The binder covered a surface where the target's strands meet its C-terminal tail, with aromatic side chains, leucine and prolines running through the patch and charged residues along its edge. The target was a MoaD/ThiS family protein from Bacteroidota, and the binder was a helical minibinder of 73 residues.

Target sequence: MQLTIKYFGPLTDITGCREERFEFEKGKTVSELLIALHGKYPELAEQKFKVAHNRELAEGNTRVTSTEIGLLPPFAGG

Starting binder: SRLVRNAYLGLLLADGDDDEEAEKVFKDPELYREVRSALLEIARRSGGRDRRFFERTARDLERAEREWKRRRQ

Predicted starting complex, target first:
């Protein structure tokens, strides 16, 4: 499936873009997605951020079933 | 979570990315206030760079709302 990944705040300095289309296998987990993104952007491993899947915060074990992914600065306590 | 969903909507709309969502939110003053308030609440809970980012986002959302209203004239 083709994801639309949106990057917010300082993450755009790493990715060089606010948004990109990213080919990914439906049903794989957020952790697997982050591994793939880390392969493309190694500096992401050094940043704190949260993942939004279908406009809700996602955990590493959340399965990717929506095309909209956001990488956000940490909310509260982050 | 409603706070997170509203803050994410605020991020999207501050960027000017989603005309359909902008129509829904900016036409509804109560929903607009909830979205803006979510950004400001998260800013209040944040510090440093993150706080400044969410405060800036709230200002960008306000600008986007004003521009949206102008286009309706």
């Amino acid at each position: 499936m083709q994801l639309t990944i949106k990057y917010f705040g300082p993450l755009t300095d790493i990715t060089g873009c606010r948004e990109e289309r990213f080919e990914f296998e439906k049903g794989k987990t957020v952790s697997e997605l982050l591994i793939a993104l880390h392969g493309k952007y190694p500096e992401l491993a050094e940043q704190k951020f949260k993942v939004a899947h279908n406009r809700e915060l996602a955990e590493g074990n959340t399965r990717v079933t929506s095309t909209e992914i956001g990488l956000l600065p940490p909310f509260a306590g982050g | 979570s409603r706070l997170v969903r509203n803050a994410y909507l605020g991020l999207l709309l501050a960027d000017g990315d989603d005309d359909e969502e902008a129509e829904k939110v900016f036409k509804d003053p109560e929903l607009y206030r909830e979205v803006r308030s979510a950004l400001l609440e998260i800013a209040r809970r944040s510090g440093g760079r993150d706080r400044r980012f969410f405060e800036r986002t709230a200002r960008d959302l306000e600008r986007a709302e004003r521009e949206w209203k102008r286009r309706r004239q």

All structures and binding changes here came from computer prediction, with nothing measured at the bench. Each candidate made one substitution in the running best, which at first was the starting binder. Substitutions always refer to binder positions.

## Candidate 1: D18S

Binder D18, in the loop after helix 1, formed a salt bridge with target R55. With serine there, the candidate ranked about the same, and the running best stayed as it was. S18 only grazed R55, while binder E21 came to rest against that arginine. The bridge was probably worth little, as is common for exposed ion pairs.

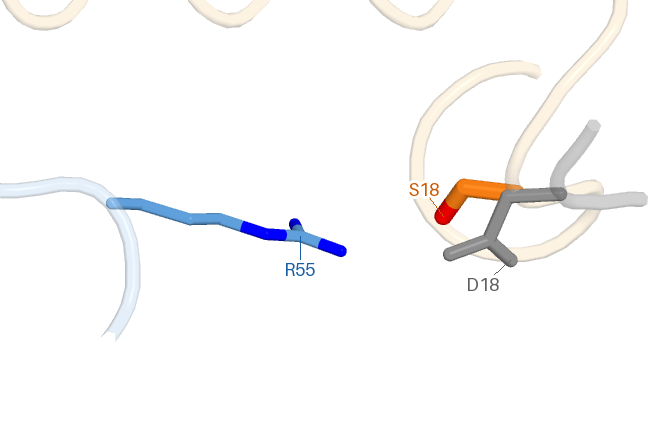
D18S beside target R55, with the old side chain in gray, the new one in orange and target residues in blue. The close-ups each come from a single predicted structure, whose polar contacts are dashed; the text counts only contacts that most of the models share.

## Candidate 2: L11G

On binder helix 1, L11 lay against target F8 and L72. Replacing it with glycine weakened the modelled interaction. No reliable bound arrangement emerged, so the new contacts were unknown. Glycine removes the hydrophobic side chain and also tends to loosen a helix, and either effect could have contributed.

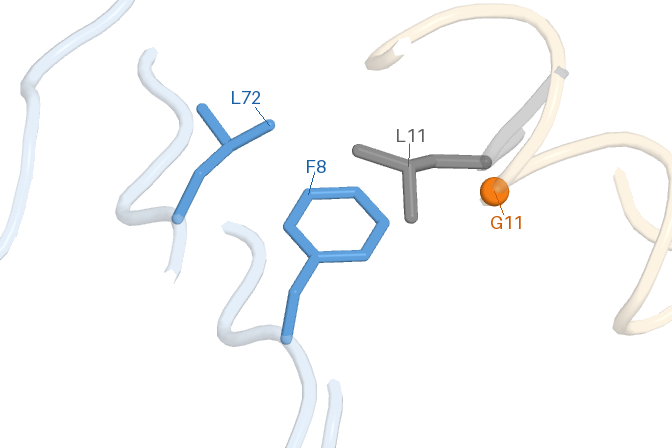
L11G with target F8 and L72.

## Candidate 3: D15E

This substitution lengthened the acidic side chain of binder D15, the helix 1 residue paired with target R18. The predicted stability of the complex was essentially unchanged. E15 gave up the salt bridge and leaned on target F8, which suggested a roughly even trade. It was not carried forward.

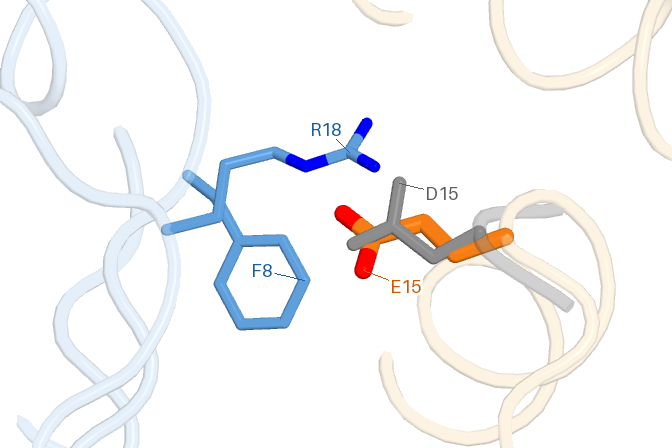
D15E with target F8 and R18.

## Candidate 4: L9R

Binder L9, on helix 1, made only glancing contact with target R55. Arginine left the ranking about where it was and was not kept. R9 found no consistent partner on the target, and binder A7 lost its contact with target F75. Position 9 seemed too peripheral for the added charge to matter much.

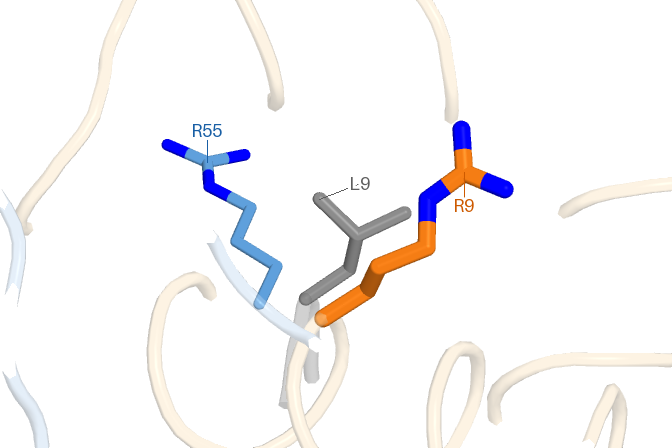
L9R shown with target R55.

## Candidate 5: D15Q

Here a neutral glutamine replaced binder D15, the salt-bridge partner of target R18. The modelled interaction got stronger, and this candidate became the running best. Q15 rested against target F8, as E15 had. Since both longer side chains reached the ring and both lost the bridge, charge was the likely difference: an amide is easier than a carboxylate to draw partly out of water against a nonpolar surface.

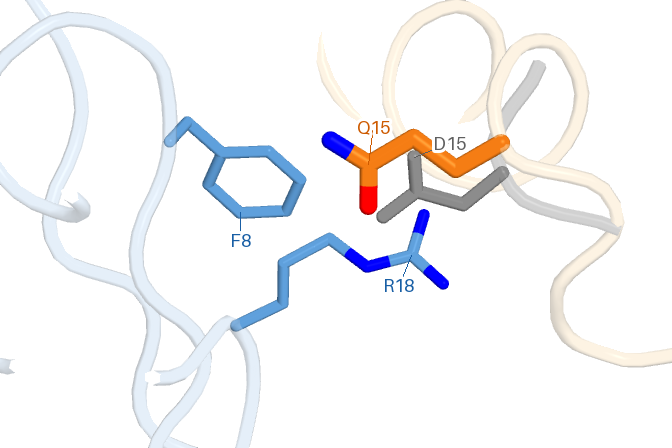
D15Q with target F8 and R18.

## Candidate 6: I42K

On binder helix 3, I42 sat against F75 in the target's tail. Lysine was predicted to destabilize the complex considerably. K42 still touched F75 and hydrogen-bonded to the backbone of target G78, and binder Q15 gained a backbone hydrogen bond to target R18. However, binder V4, R49 and F54 lost contact with target F75, P10 and P73, respectively. A charge in this nonpolar cluster apparently cost more than the new bonds returned.

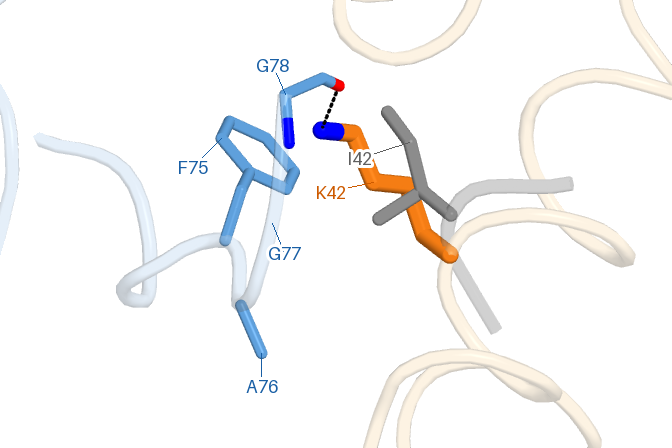
I42K with target F75, A76, G77 and G78.

## Candidate 7: L11K

Lysine next replaced binder L11, which touched target F8 in the running best. This candidate ranked far lower. The prediction could not place the binder with confidence, leaving no contacts to interpret. A plausible cause was the cost of burying a charged amine on the hydrophobic patch around F8.

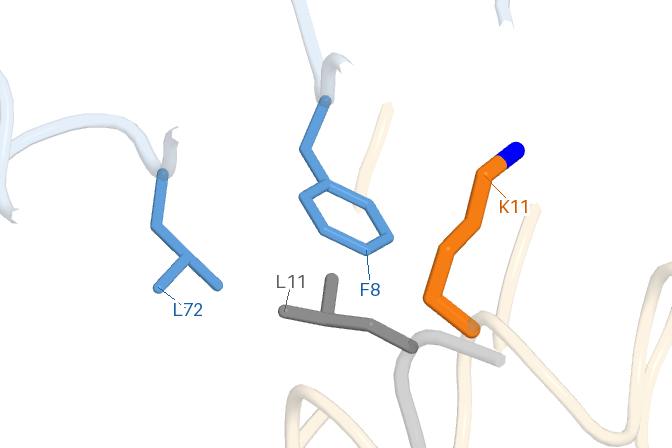
L11K with target F8 and L72.

## Candidate 8: F54Y

Binder F54, on helix 4, lay against target P73 and F75, and tyrosine added a hydroxyl to its ring. The modelled interaction became much stronger, so F54Y joined D15Q in the running best.

Y54 no longer touched F75, but it stayed against P73 and hydrogen-bonded to that residue's backbone. Nearby, binder R45 formed a backbone-to-backbone hydrogen bond with target A76, binder S46 bonded to the backbone of target P74, and binder D50 met target P73. Proline has no backbone NH to donate, but its carbonyl can accept a hydrogen bond. The hydroxyl probably used this to hold the tail where neighboring binder residues could engage it too.

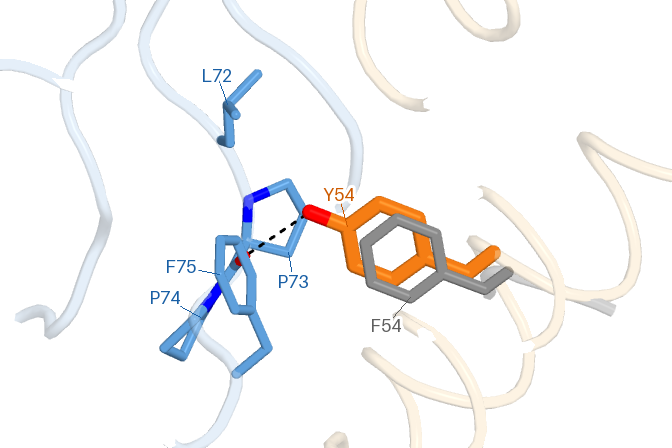
F54Y with target L72, P73, P74 and F75.

## Candidate 9: L11F

Binder L11, still resting on target F8, was exchanged for the larger phenylalanine. The result was a large predicted destabilization. F11 reached target F8, L72 and P73, and binder E21 gained a salt bridge with target R55. Meanwhile, binder R45 lost both its packing and its backbone bond with target A76, and binder S46 lost its bond to target P74. The ring may have made room for itself by displacing the tail.

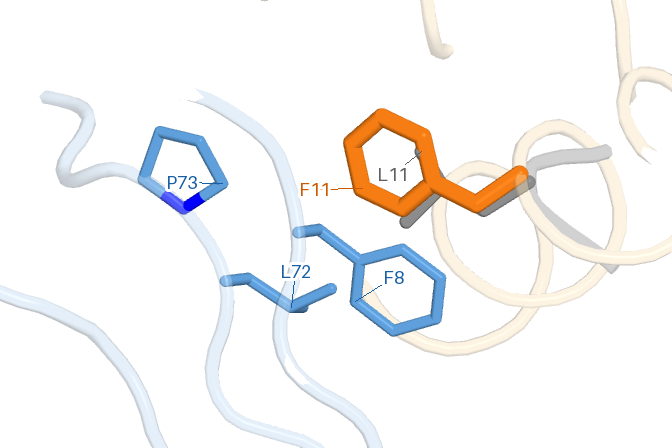
L11F with target F8, L72 and P73.

## Candidate 10: I42F

An aromatic ring took the place of binder I42, next to target F75. The candidate ranked lower than the running best. F42 kept the F75 contact, but binder V4 lost its own contact with that ring, and binder Y8 parted from target L72. The space around F75 seemed to accommodate an aliphatic side chain more easily than a second rigid ring.

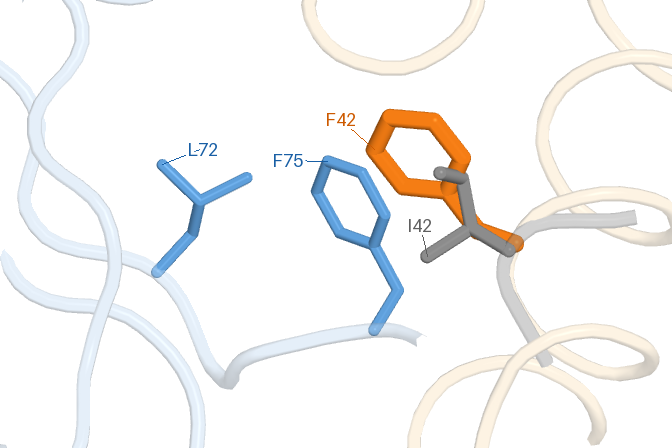
I42F with target L72 and F75.

## Candidate 11: L12A

Binder L12, on helix 1, touched target K6 and R55. Trimming it to alanine made the modelled interaction weaker. A12 only brushed target F8, and the salt bridge from binder D17 to target K6 disappeared, although binder Q15 gained contact with target R18. Lysine and arginine have long hydrocarbon stems, and leucine probably packed against these while helping to position K6.

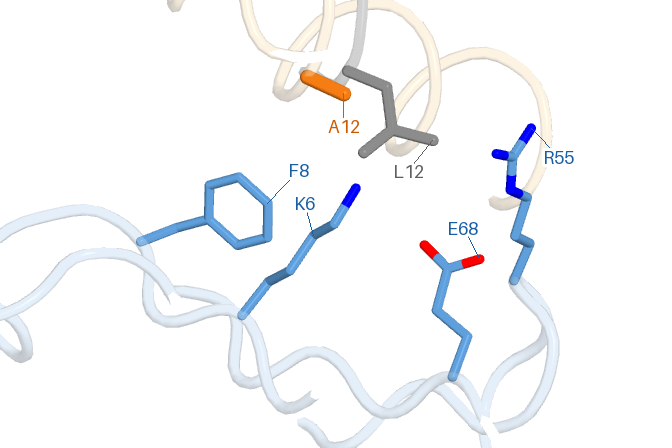
L12A with target K6, F8, R55 and E68.

## Candidate 12: Y8K

From helix 1, binder Y8 contacted target F8, A52, R55, E68, G70 and L72, with a hydrogen bond to E68. Lysine in its place was predicted to destabilize the complex severely. No dependable binding geometry was found. Although lysine could in principle pair with E68, a thin, charged chain was presumably a poor fit for the partly nonpolar area that the ring had covered.

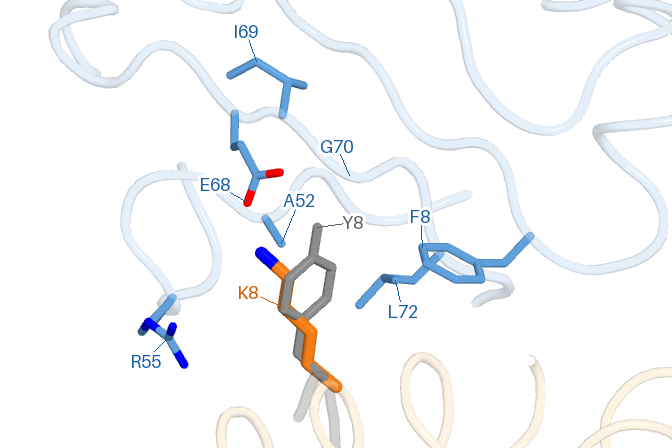
Y8K with target F8, A52, R55, E68, I69, G70 and L72.

## Candidate 13: D18Q

Glutamine removed the charge from binder D18, the loop residue paired with target R55. The modelled interaction held about steady, and the running best kept its aspartate. Q18 had no lasting target contact, but binder D19 took over the salt bridge. As with D18S, nearby acidic residues seemed able to compensate.

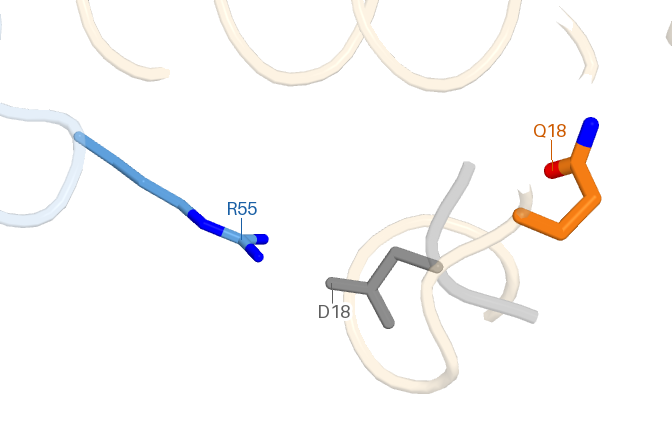
D18Q shown with target R55.

## Candidate 14: R49W

Binder R49, on helix 4, rested on target P10. With tryptophan there, the ranking fell sharply. W49 touched target G9 as well as P10, and binder E21 gained a salt bridge with target R55, while binder Y8 lost contact with target L72. The bulky ring might have shifted the binder on the target, but these contacts did not fully explain so large a drop.

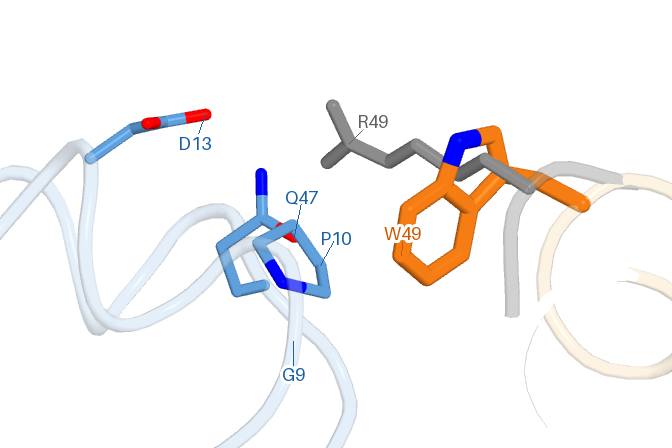
R49W with target G9, P10, D13 and Q47.

## Candidate 15: I42L

Binder I42, lying against target F75, was replaced by its isomer leucine. This substitution was predicted to stabilize the complex and entered the running best alongside D15Q and F54Y. L42 maintained the F75 contact, and binder R45 now lay against that ring too. Moving the branch one carbon farther from the backbone probably improved the fit without adding bulk or charge. Leucine's greater preference for helices may also have helped.

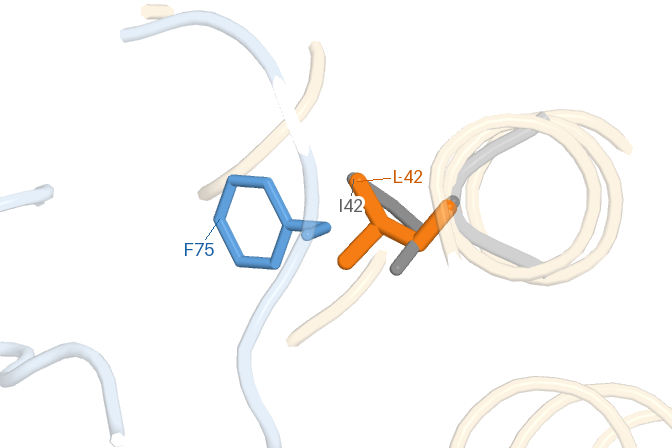
I42L beside target F75.

## Candidate 16: L42T

Threonine then replaced binder L42 at its contact with target F75. The modelled interaction got much weaker. T42 still touched F75, binder Y54 regained contact with that ring, and binder R45 added a hydrogen bond to the backbone of target A76, but binder Y8 lost target L72. A smaller, partly polar side chain likely covered F75 less well, even though it remained in contact.

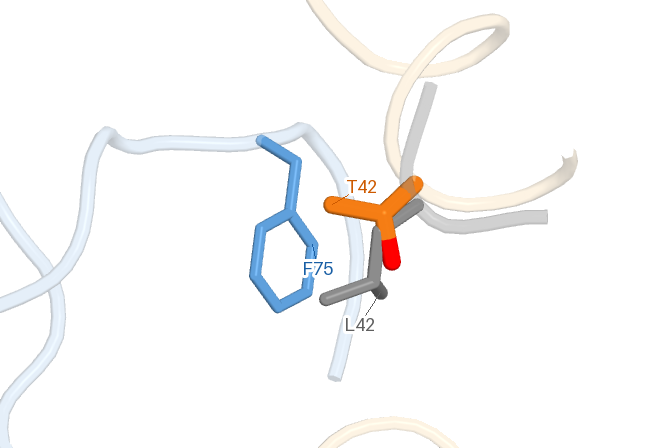
L42T beside target F75.

## Candidate 17: S1Y

At the binder's N-terminus, S1 scarcely reached target E56. The tyrosine candidate ranked far below the running best. Y1 made no persistent contact with the target, and no contacts were seen to change elsewhere, so the interface offered no explanation for this result.

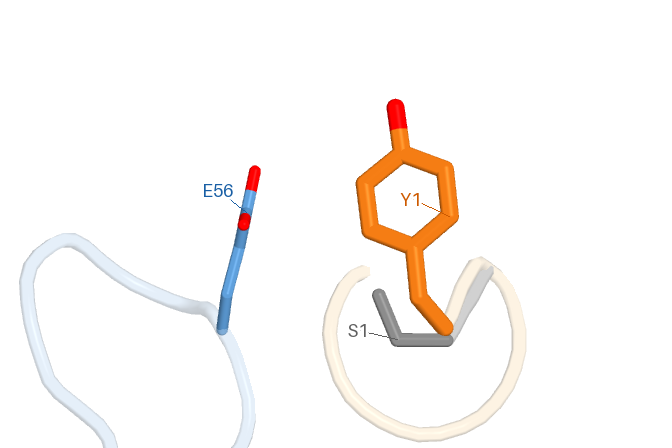
S1Y shown with target E56.

## Candidate 18: Y8T

This substitution kept a hydroxyl but removed the ring of binder Y8, which spanned target F8, A52, R55, E68, G70 and L72 and hydrogen-bonded to E68. The complex was predicted to be less stable. T8 touched only R55, and binder R5 exchanged its salt bridge with target E56 for a backbone-to-backbone hydrogen bond with target R55. Threonine was probably too short to cover the patch or reach E68, though it avoided the charge that lysine had brought.

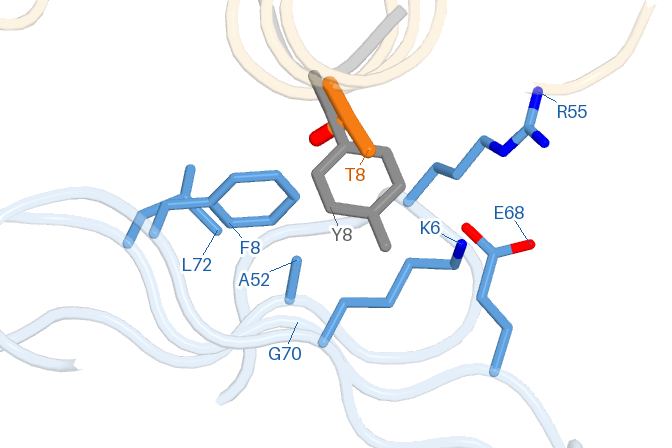
Y8T with target K6, F8, A52, R55, E68, G70 and L72.

## Candidate 19: L11F

Phenylalanine was tried again at binder position 11, now in a running best that carried I42L and in which L11 touched target F8 and L72. Once more the candidate ranked far lower. F11 touched the same target residues as leucine, and this time no losses appeared along the tail. Crowding remained a reasonable guess, but the contacts did not show the cause, and tail displacement could not readily account for both results.

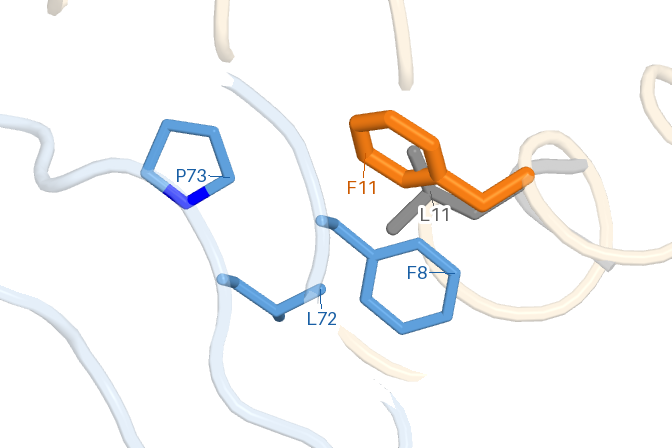
L11F in the binder carrying I42L, with target F8, L72 and P73.

## The resulting design

The overall best was candidate 15, carrying D15Q/I42L/F54Y, and it ranked far higher than the starting binder. Its interface was predicted with confidence, although whether it really binds remained unknown.

Final binder: SRLVRNAYLGLLLAQGDDDEEAEKVFKDPELYREVRSALLELARRSGGRDRRFYERTARDLERAEREWKRRRQ

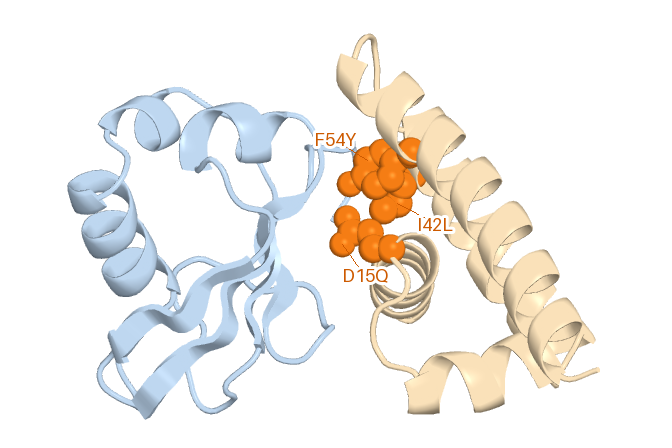
The whole final complex, with the target in pale blue, the binder in pale orange and the side chains of D15Q/I42L/F54Y as orange spheres.

Over the target's strands, the predictions favored a binder helix with tyrosine at position 8, covering a broad patch and bonding to target E68, and leucines at 11 and 12. Position 11 appeared to need both the size and the nonpolar character of leucine, since glycine, lysine and phenylalanine all ranked lower. At binder position 15, neutral glutamine against target F8 was preferred to either acid.

Along the target's tail, the predictions favored tyrosine at binder position 54, donating a hydrogen bond to the backbone of target P73, and a medium-sized aliphatic residue at 42 against target F75, with leucine ahead of isoleucine. Binder V4 and F53 also made hydrophobic contacts but were never varied. Positions 9 and 18 tolerated the substitutions tried, with no predicted gain.

The changes to avoid, by these predictions, were lysine at binder positions 8, 11 or 42, smaller side chains at 8, 11, 12 or 42, and aromatic bulk at 11, 42 or 49, along with tyrosine at 1 for reasons that stayed unclear. Several lower-ranking candidates gained hydrogen bonds or salt bridges, so new contacts alone were a poor guide. The modelled target favored well-fitted, uncharged side chains on its hydrophobic patch, supported by hydrogen bonds to the backbone of its tail.